The starting design was a 125-residue nanobody modelled against an integron gene cassette protein from Rhodococcus, with its CDR2 and CDR3 loops resting on a largely helical patch. All structures and binding outcomes described here were computed, not measured.

Target sequence: MSTTATEIATWMTDIITTEHKVTQTDMVDAIEAKFGPEWTYVNDNDHVSIDRAVLREFRKAHRGGVKWDREDRAWYVDDTAAAEGTDSETTGN

Starting nanobody: EVQLVESGGGVVQPGGSLRLSCAASGFTFDDYYMSWVRQAPGKGPEWVSSISRRGLITLYADSVKGRFTISRDNSKNTLYLQMNSLRPEDTALYYCARDDGGRGIRSRGLGNYHSSQGTLVTVSS

Predicted starting complex, target first:
Amino acid sequence: MSTTATEIATWMTDIITTEHKVTQTDMVDAIEAKFGPEWTYVNDNDHVSIDRAVLREFRKAHRGGVKWDREDRAWYVDDTAAAEGTDSETTGN
Amino acid sequence: EVQLVESGGGVVQPGGSLRLSCAASGFTFDDYYMSWVRQAPGKGPEWVSSISRRGLITLYADSVKGRFTISRDNSKNTLYLQMNSLRPEDTALYYCARDDGGRGIRSRGLGNYHSSQGTLVTVSS
Repeated sequence: MSTTATEIATWMTDIITTEHKVTQTDMVDAIEAKFGPEWTYVNDNDHVSIDRAVLREFRKAHRGGVKWDREDRAWYVDDTAAAEGTDSETTGN
Repeated sequence: EVQLVESGGGVVQPGGSLRLSCAASGFTFDDYYMSWVRQAPGKGPEWVSSISRRGLITLYADSVKGRFTISRDNSKNTLYLQMNSLRPEDTALYYCARDDGGRGIRSRGLGNYHSSQGTLVTVSS
């Protein structure tokens, strides 16, 4: 079960990286089509969401390289996230 | 000077197959989701299928799932719709549409740029 969640999370990361931007709604539909509806659920706001174990593994897998666009409700890739993770020039100038 | 030109329509018997093409020009094809939309006589437009920029995500209306396959060839700036097991209910003017925004794929095609001509598919016994 955890191995399957890791597989889906890795696949999500690959999709977003290749497509550059994918809405949450499109990702839900893609996961249901490839892996089945047991990996999505209807939340309290009547929106379909991705299984929590998958999202947890997804956050580990991309390590900040994938960003969230609140207005478009979409994941995207951005070079700035990687640069922020290595910004050591804040050391005292 | 955005242009979308559909072809491949025709008259077929129920159970037959057709392959539609949509040739795109005047924009960077690879940057856009694309959709197929159809309009039957006397009815409003109906979304049929959409495909993501690189083709990794495809979606279909329930009425066509398992029978239609959307694809794209970005090297040829061309969108395709393979239609199998055609039914009389599939009779419509089919057109492709370019998505002008980052919204969800399900609403795409119905308010976006499209050719006014389309390609006519008639399924009749």

Residues are numbered sequentially along each chain, not by an antibody scheme. CDR2 gathered around the target's Glu19, hydrogen bonding to it through Ser52 and the backbones of Arg53, Arg54 and Leu56. The binder's Leu56 lay against target Ile15 and Thr18, its Ile57 against target Ile15, Val22 and Ala30, and its Leu59 against target Asp29. In CDR3, Ile105 rested on target Asp26 and made a backbone hydrogen bond to it, while Arg106 formed a salt bridge with target Asp29.

G55Y+I57K rendered the binder less potent in predicted binding than the starting design. The variant could not be placed reliably on the target. A charged lysine plausibly suited the nonpolar patch beneath binder Ile57 poorly, although a tyrosine replacing the glycine beside target Glu19 may also have interfered.

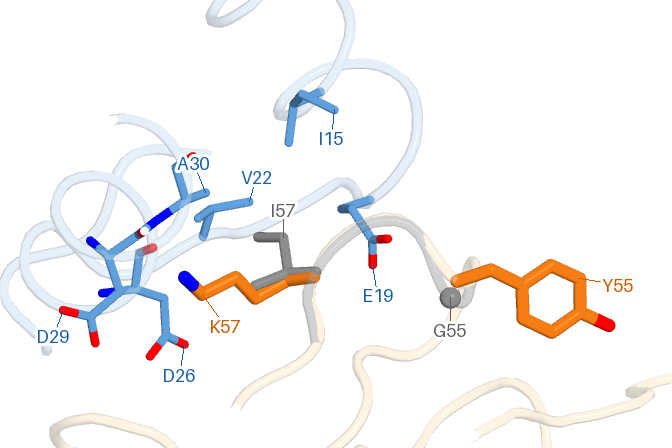
G55Y+I57K laid onto the earlier pose near target Ile15, Glu19 and Val22, with old side chains gray, new ones orange and target residues blue. Dashes in these pictures mark polar contacts in a single prediction; some don't hold up in repeat predictions, and the text doesn't count them.

Versus the running best, still the starting design, R53Q+L59I was predicted to bind about equally well. Binder Gln53 kept the hydrogen bonds to target Glu19 and the Lys21 backbone, and added one to the Glu19 backbone. Binder Ile59 only grazed target Asp26 and Asp29. The charge at position 53 appeared dispensable, but neither swap was kept.

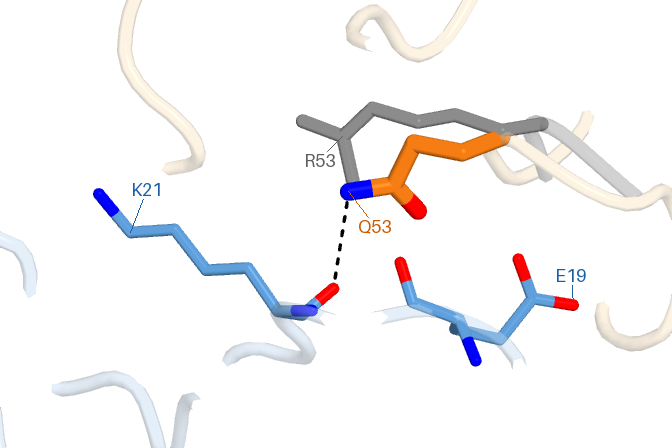
R53Q beside target Glu19 and Lys21.

In summary, I57L+R106Y was a predicted setback. No dependable pose emerged. Tyrosine could not reproduce the salt bridge from binder Arg106 to target Asp29, and leucine branches differently from the isoleucine that had covered target Ile15, Val22 and Ala30. Either change could have been responsible.

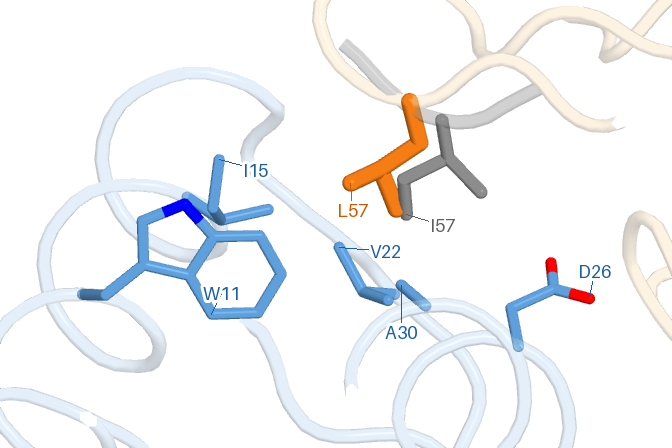
I57L near target Ile15, Val22 and Ala30.

R53W+G104D left the binder less potent in the predictions, and its position on the target became uncertain. Binder Gly104 had lain close to target Asp26, so an aspartate there may have brought like charges together. That effect could not be separated from the bulk of tryptophan near target Glu19 and Lys21.

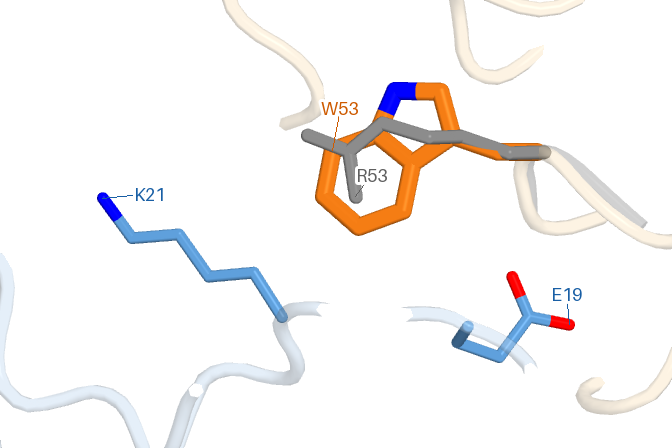
R53W with target Glu19 and Lys21.

Versus the running best, S52T+I105L was predicted to bind far better, and both swaps were carried forward. Binder Thr52 retained a hydroxyl and the hydrogen bond to target Glu19, while binder Leu105 preserved the packing and backbone hydrogen bond at target Asp26. Elsewhere, the binder's Arg106 gained contact with target Thr25, and its Ile57 lost contact with target Val22. Small changes of shape perhaps refined the fit, but the contacts did not explain so large a gain, and neither swap was tested alone.

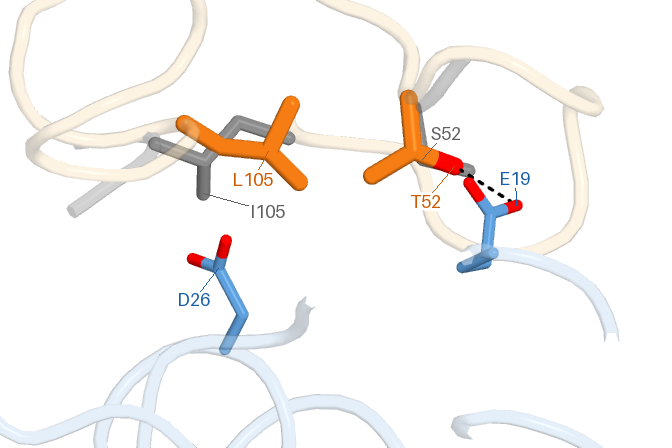
S52T+I105L with target Glu19 and Asp26.

The computed result for G102T+R106S was a large setback. Binder Thr102 settled against target Asp72, but binder Ser106 gave up the arginine's salt bridge to target Asp29 and its contact with Thr25. The binder's Leu105 and Ile57 also came away from target Asp26, which paired with binder Arg108 instead. The new contacts apparently did not repay these losses.

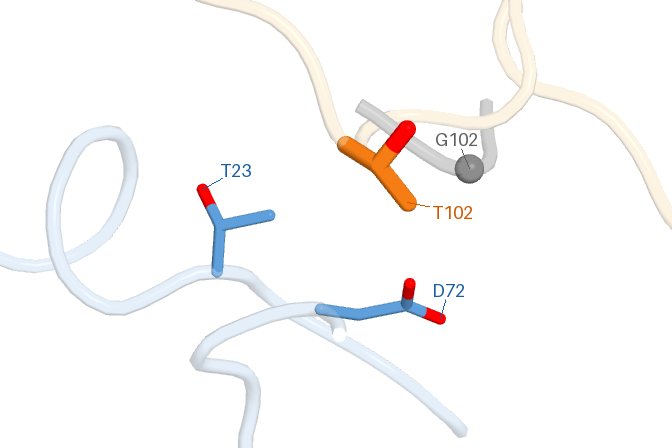
G102T near target Thr23 and Asp72.

R54T+L105K weakened predicted binding. Binder Thr54 kept the arginine's contacts and added a hydrogen bond to target Glu19, but binder Lys105 lost the leucine's hold on target Asp26. The pose shifted, making some new contacts while breaking a backbone hydrogen bond from binder Gly55 to target Glu19. Placing a positive charge near an aspartate had not been enough to create a salt bridge.

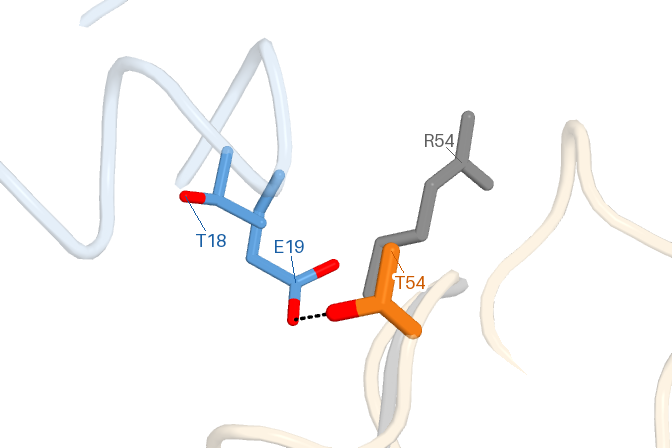
R54T beside target Thr18 and Glu19.

Against the running best, T52H+G104Q was expected to bind far worse. The modelling found no convincing arrangement of the complex. Binder Thr52 had offered target Glu19 a hydroxyl on a short side chain, a geometry that a histidine ring probably could not match. Glutamine also added bulk where binder Gly104 had skirted target Thr23 and Asp26.

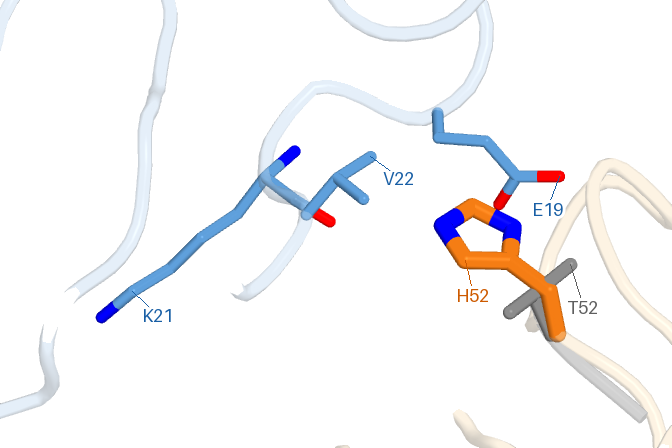
T52H laid onto the earlier pose, with target Glu19, Lys21 and Val22.

Y33K+I57F amounted to a large predicted setback, with no trustworthy pose to inspect. Phenylalanine may have been too large for the place binder Ile57 had occupied against target Ile15, Asp26 and Ala30. The binder's Tyr33, in CDR1, had only brushed target Lys21 and Asp26, but its loss could also have mattered.

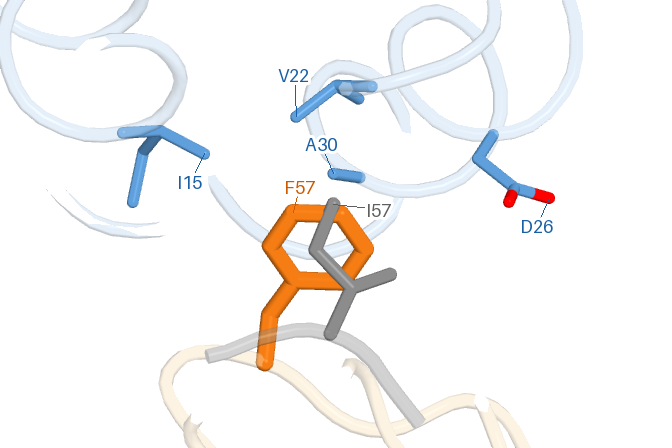
I57F among target Ile15, Val22, Asp26 and Ala30.

R53K+G55N made the binder far less potent in predicted binding, and its placement was unresolved. Binder Arg53 and Gly55 had both engaged target Glu19 through their backbones. Lysine conserved the charge, so the likelier cause was the loss of glycine, whose small size and flexibility suit tight turns.

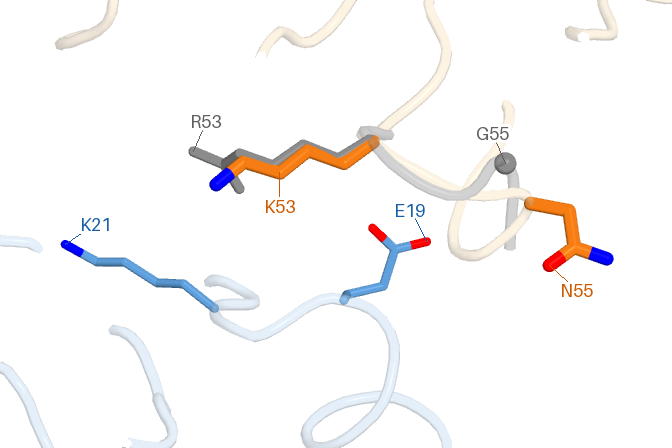
R53K+G55N laid onto the earlier pose, beside target Glu19 and Lys21.

Versus the running best, L56W+R103P was computed to bind far worse. Binder Trp56 kept the leucine's contacts with target Ile15, Thr18 and Glu19, and binder Pro103, like the arginine before it, hardly met the target. The contacts did not account for the decline. Crowding by tryptophan and stiffening of CDR3 by proline were both possible.

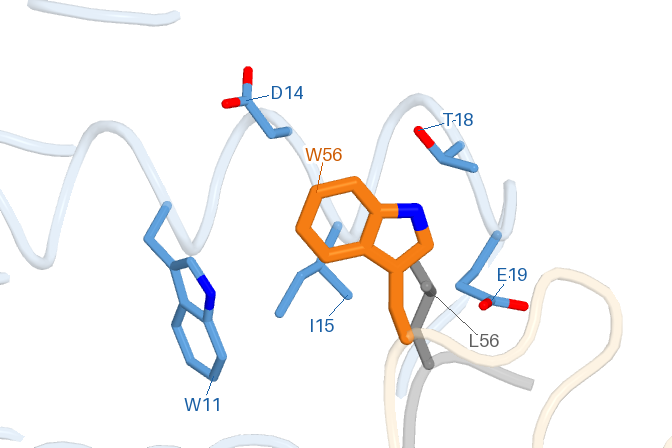
L56W near target Trp11, Ile15, Thr18 and Glu19.

In summary, R53K+L56A was a predicted improvement, and it became the running best, with S52T+I105L retained. Binder Lys53 and Ala56 kept their backbone hydrogen bonds to target Glu19, and the alanine still reached target Ile15 and Thr18. The binder's Arg54 gained contact with target His20 and a hydrogen bond to the Glu19 backbone, while its Tyr33 came against target Asp26 as its Ile57 withdrew from that residue. A smaller side chain at position 56 may have let the loop settle better, though neither swap was isolated. The result also suggested that lysine had not been the main problem in R53K+G55N.

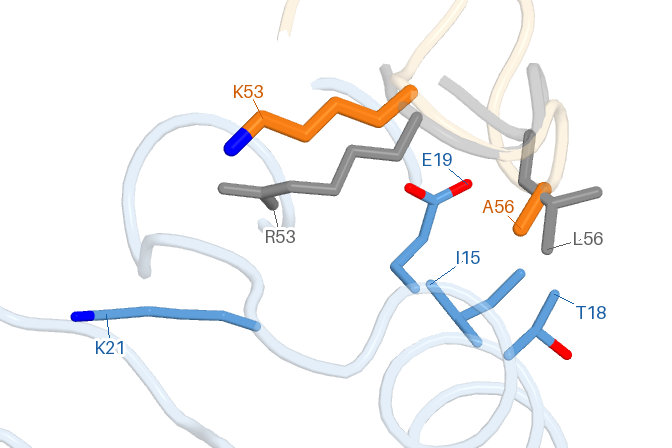
R53K+L56A with target Ile15, Thr18, Glu19 and Lys21.

I57W+L105K sharply reduced the binder's predicted potency and left no credible binding pose. Tryptophan put a large ring system where binder Ile57 had fitted against target Ile15 and Ala30, and lysine again replaced the leucine on target Asp26. Both loops may therefore have lost their footing together.

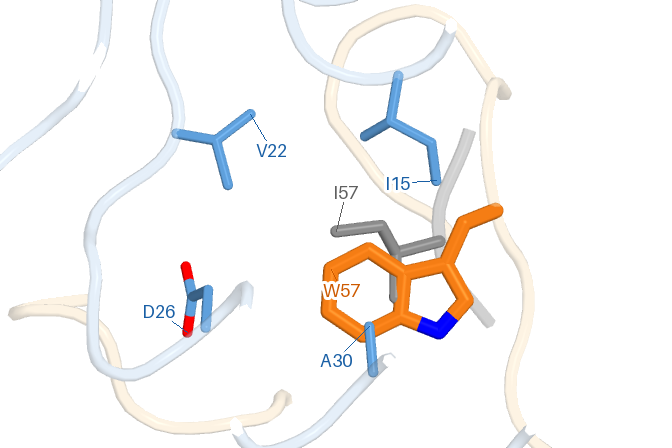
I57W among target Ile15, Val22, Asp26 and Ala30.

Compared with the running best, R54F+N112S was predicted to bind about as well, and it was not adopted. Binder Phe54 still lay against target Glu19 and His20 and kept its own backbone hydrogen bond, although it lost the arginine's contacts with target Thr18 and the Glu19 backbone. Framework position 112 made no lasting contact before or after. A positive charge thus seemed unnecessary at binder position 54.

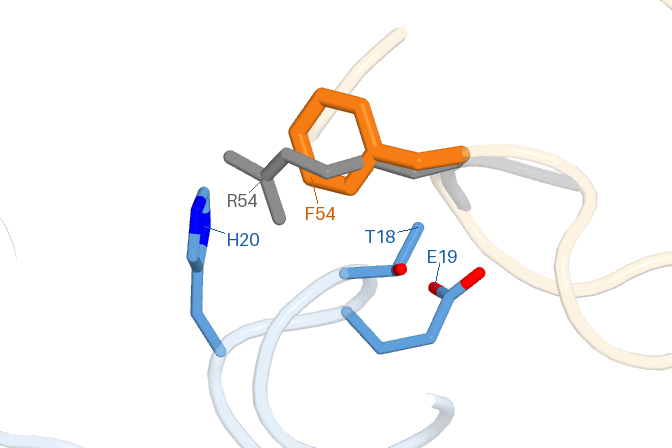
R54F beside target Thr18, Glu19 and His20.

The prediction for L59R+G104H was a large setback. This came even though binder Arg59 kept the leucine's contact with target Asp29 and added a salt bridge. Binder His104 skimmed that same aspartate, whereas the glycine had skimmed target Asp26. The contacts offered no clear cause, although an exposed salt bridge often gains little once the cost of displacing water is paid.

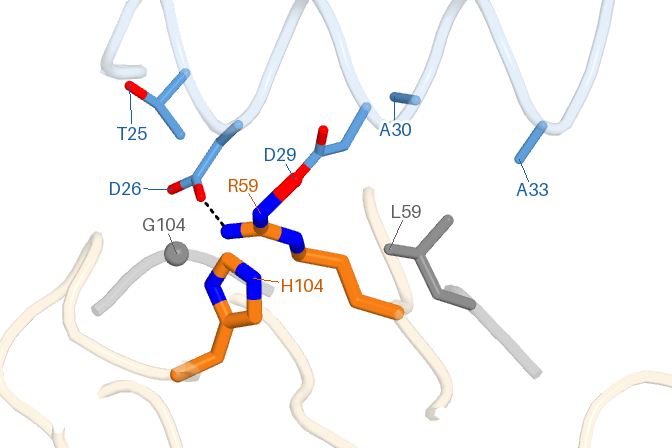
L59R+G104H near target Thr25, Asp26 and Asp29.

T52R+G104N rendered the modelled binder far less potent, and no reliable complex was obtained. Arginine complements glutamate in charge, but it was probably too long to replace binder Thr52, which had sat directly against target Glu19. Asparagine in place of binder Gly104, near target Asp26, may have added to the difficulty.

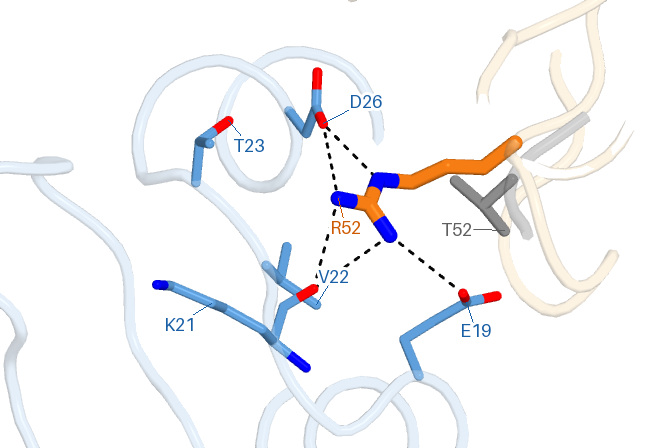
T52R near target Glu19, Lys21, Val22 and Asp26.

Versus the running best, T52R+A56W was expected to bind far worse, and its orientation could not be established. Binder Thr52 and Ala56 had both pressed against target Glu19 and hydrogen bonded to it. Enlarging both plausibly kept CDR2 from closing around the glutamate.

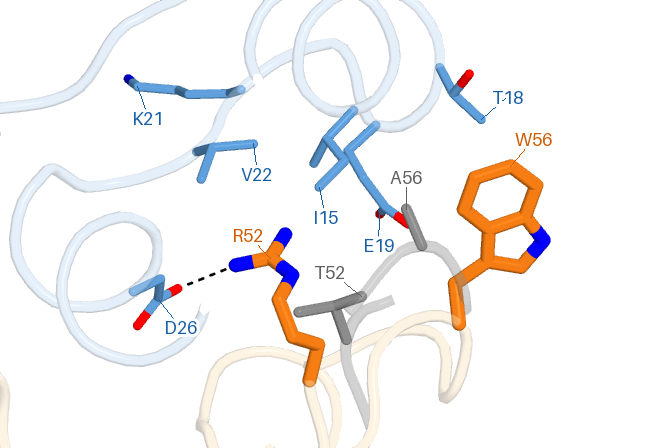
T52R+A56W with target Ile15, Thr18, Glu19 and Lys21.

Overall, R54T+L59D was a large computed setback. Binder Thr54 hydrogen bonded to target Glu19 but no longer reached His20, and binder Asp59 lost the leucine's contact with target Asp29, perhaps through charge repulsion. The binder's Tyr33 also parted from target Asp26, and its Gly55 lost the backbone hydrogen bond to target Glu19.

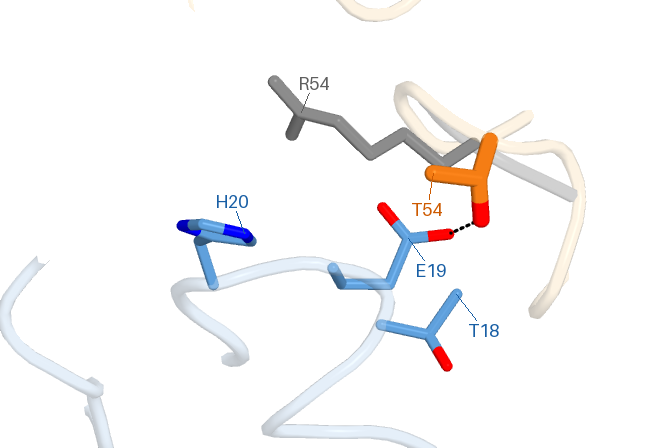
R54T with target Thr18, Glu19 and His20.

G55K+G104S lowered the binder's predicted potency. Binder Lys55 kept the backbone hydrogen bond to target Glu19, so glycine was not essential for that bond. Binder Ser104 remained at the edge of target Asp26, but binder Tyr33 lost both its packing and its hydrogen bond there. Adding side chains to the glycines may have subtly altered how the loops sat.

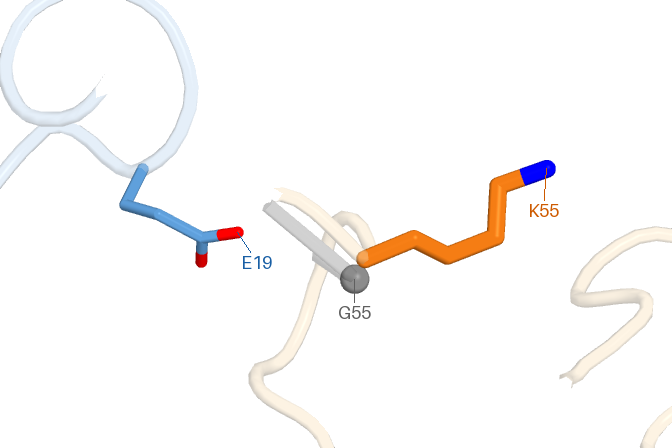
G55K beside target Glu19.

The best design overall carried S52T+R53K+L56A+I105L. It was predicted to bind far better than the starting design, and its interface was modelled with moderate confidence.

Final sequence: EVQLVESGGGVVQPGGSLRLSCAASGFTFDDYYMSWVRQAPGKGPEWVSSITKRGAITLYADSVKGRFTISRDNSKNTLYLQMNSLRPEDTALYYCARDDGGRGLRSRGLGNYHSSQGTLVTVSS

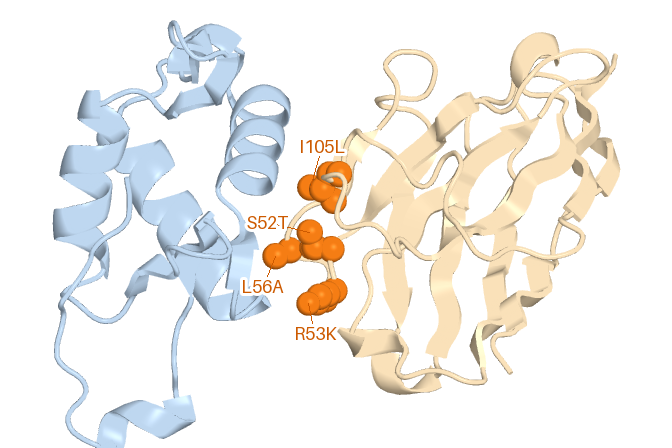
The final complex, with the target pale blue, the binder pale orange and the side chains of S52T+R53K+L56A+I105L as orange spheres.

The predictions favored a binder that wrapped a compact CDR2 around target Glu19, using a small hydroxyl side chain at position 52 and the backbone of positions 53 to 56. The best loop had threonine at 52, glycine at 55 and alanine at 56. Position 53 accepted arginine, glutamine or lysine, and position 54 arginine or phenylalanine. Binder Ile57 supplied a branched nonpolar side chain for target Ile15 and Ala30, and every variant that replaced it lacked a reliable pose. The target's other acidic contacts were also met largely by packing: Asp26 by binder Leu105 and Tyr33, each adding a hydrogen bond, and Asp29 by binder Leu59 and Arg106.

Because the swaps came in pairs, the warnings for single positions remain inferences. The predictions disfavored bulky residues at binder positions 52, 56 and 57, either charge at 59, lysine at 105, and replacement of Gly55, Gly104 or Arg106. Although the site was acidic, they favored modest adjustments of shape that preserved its hydrogen bonds over the addition of positive charge.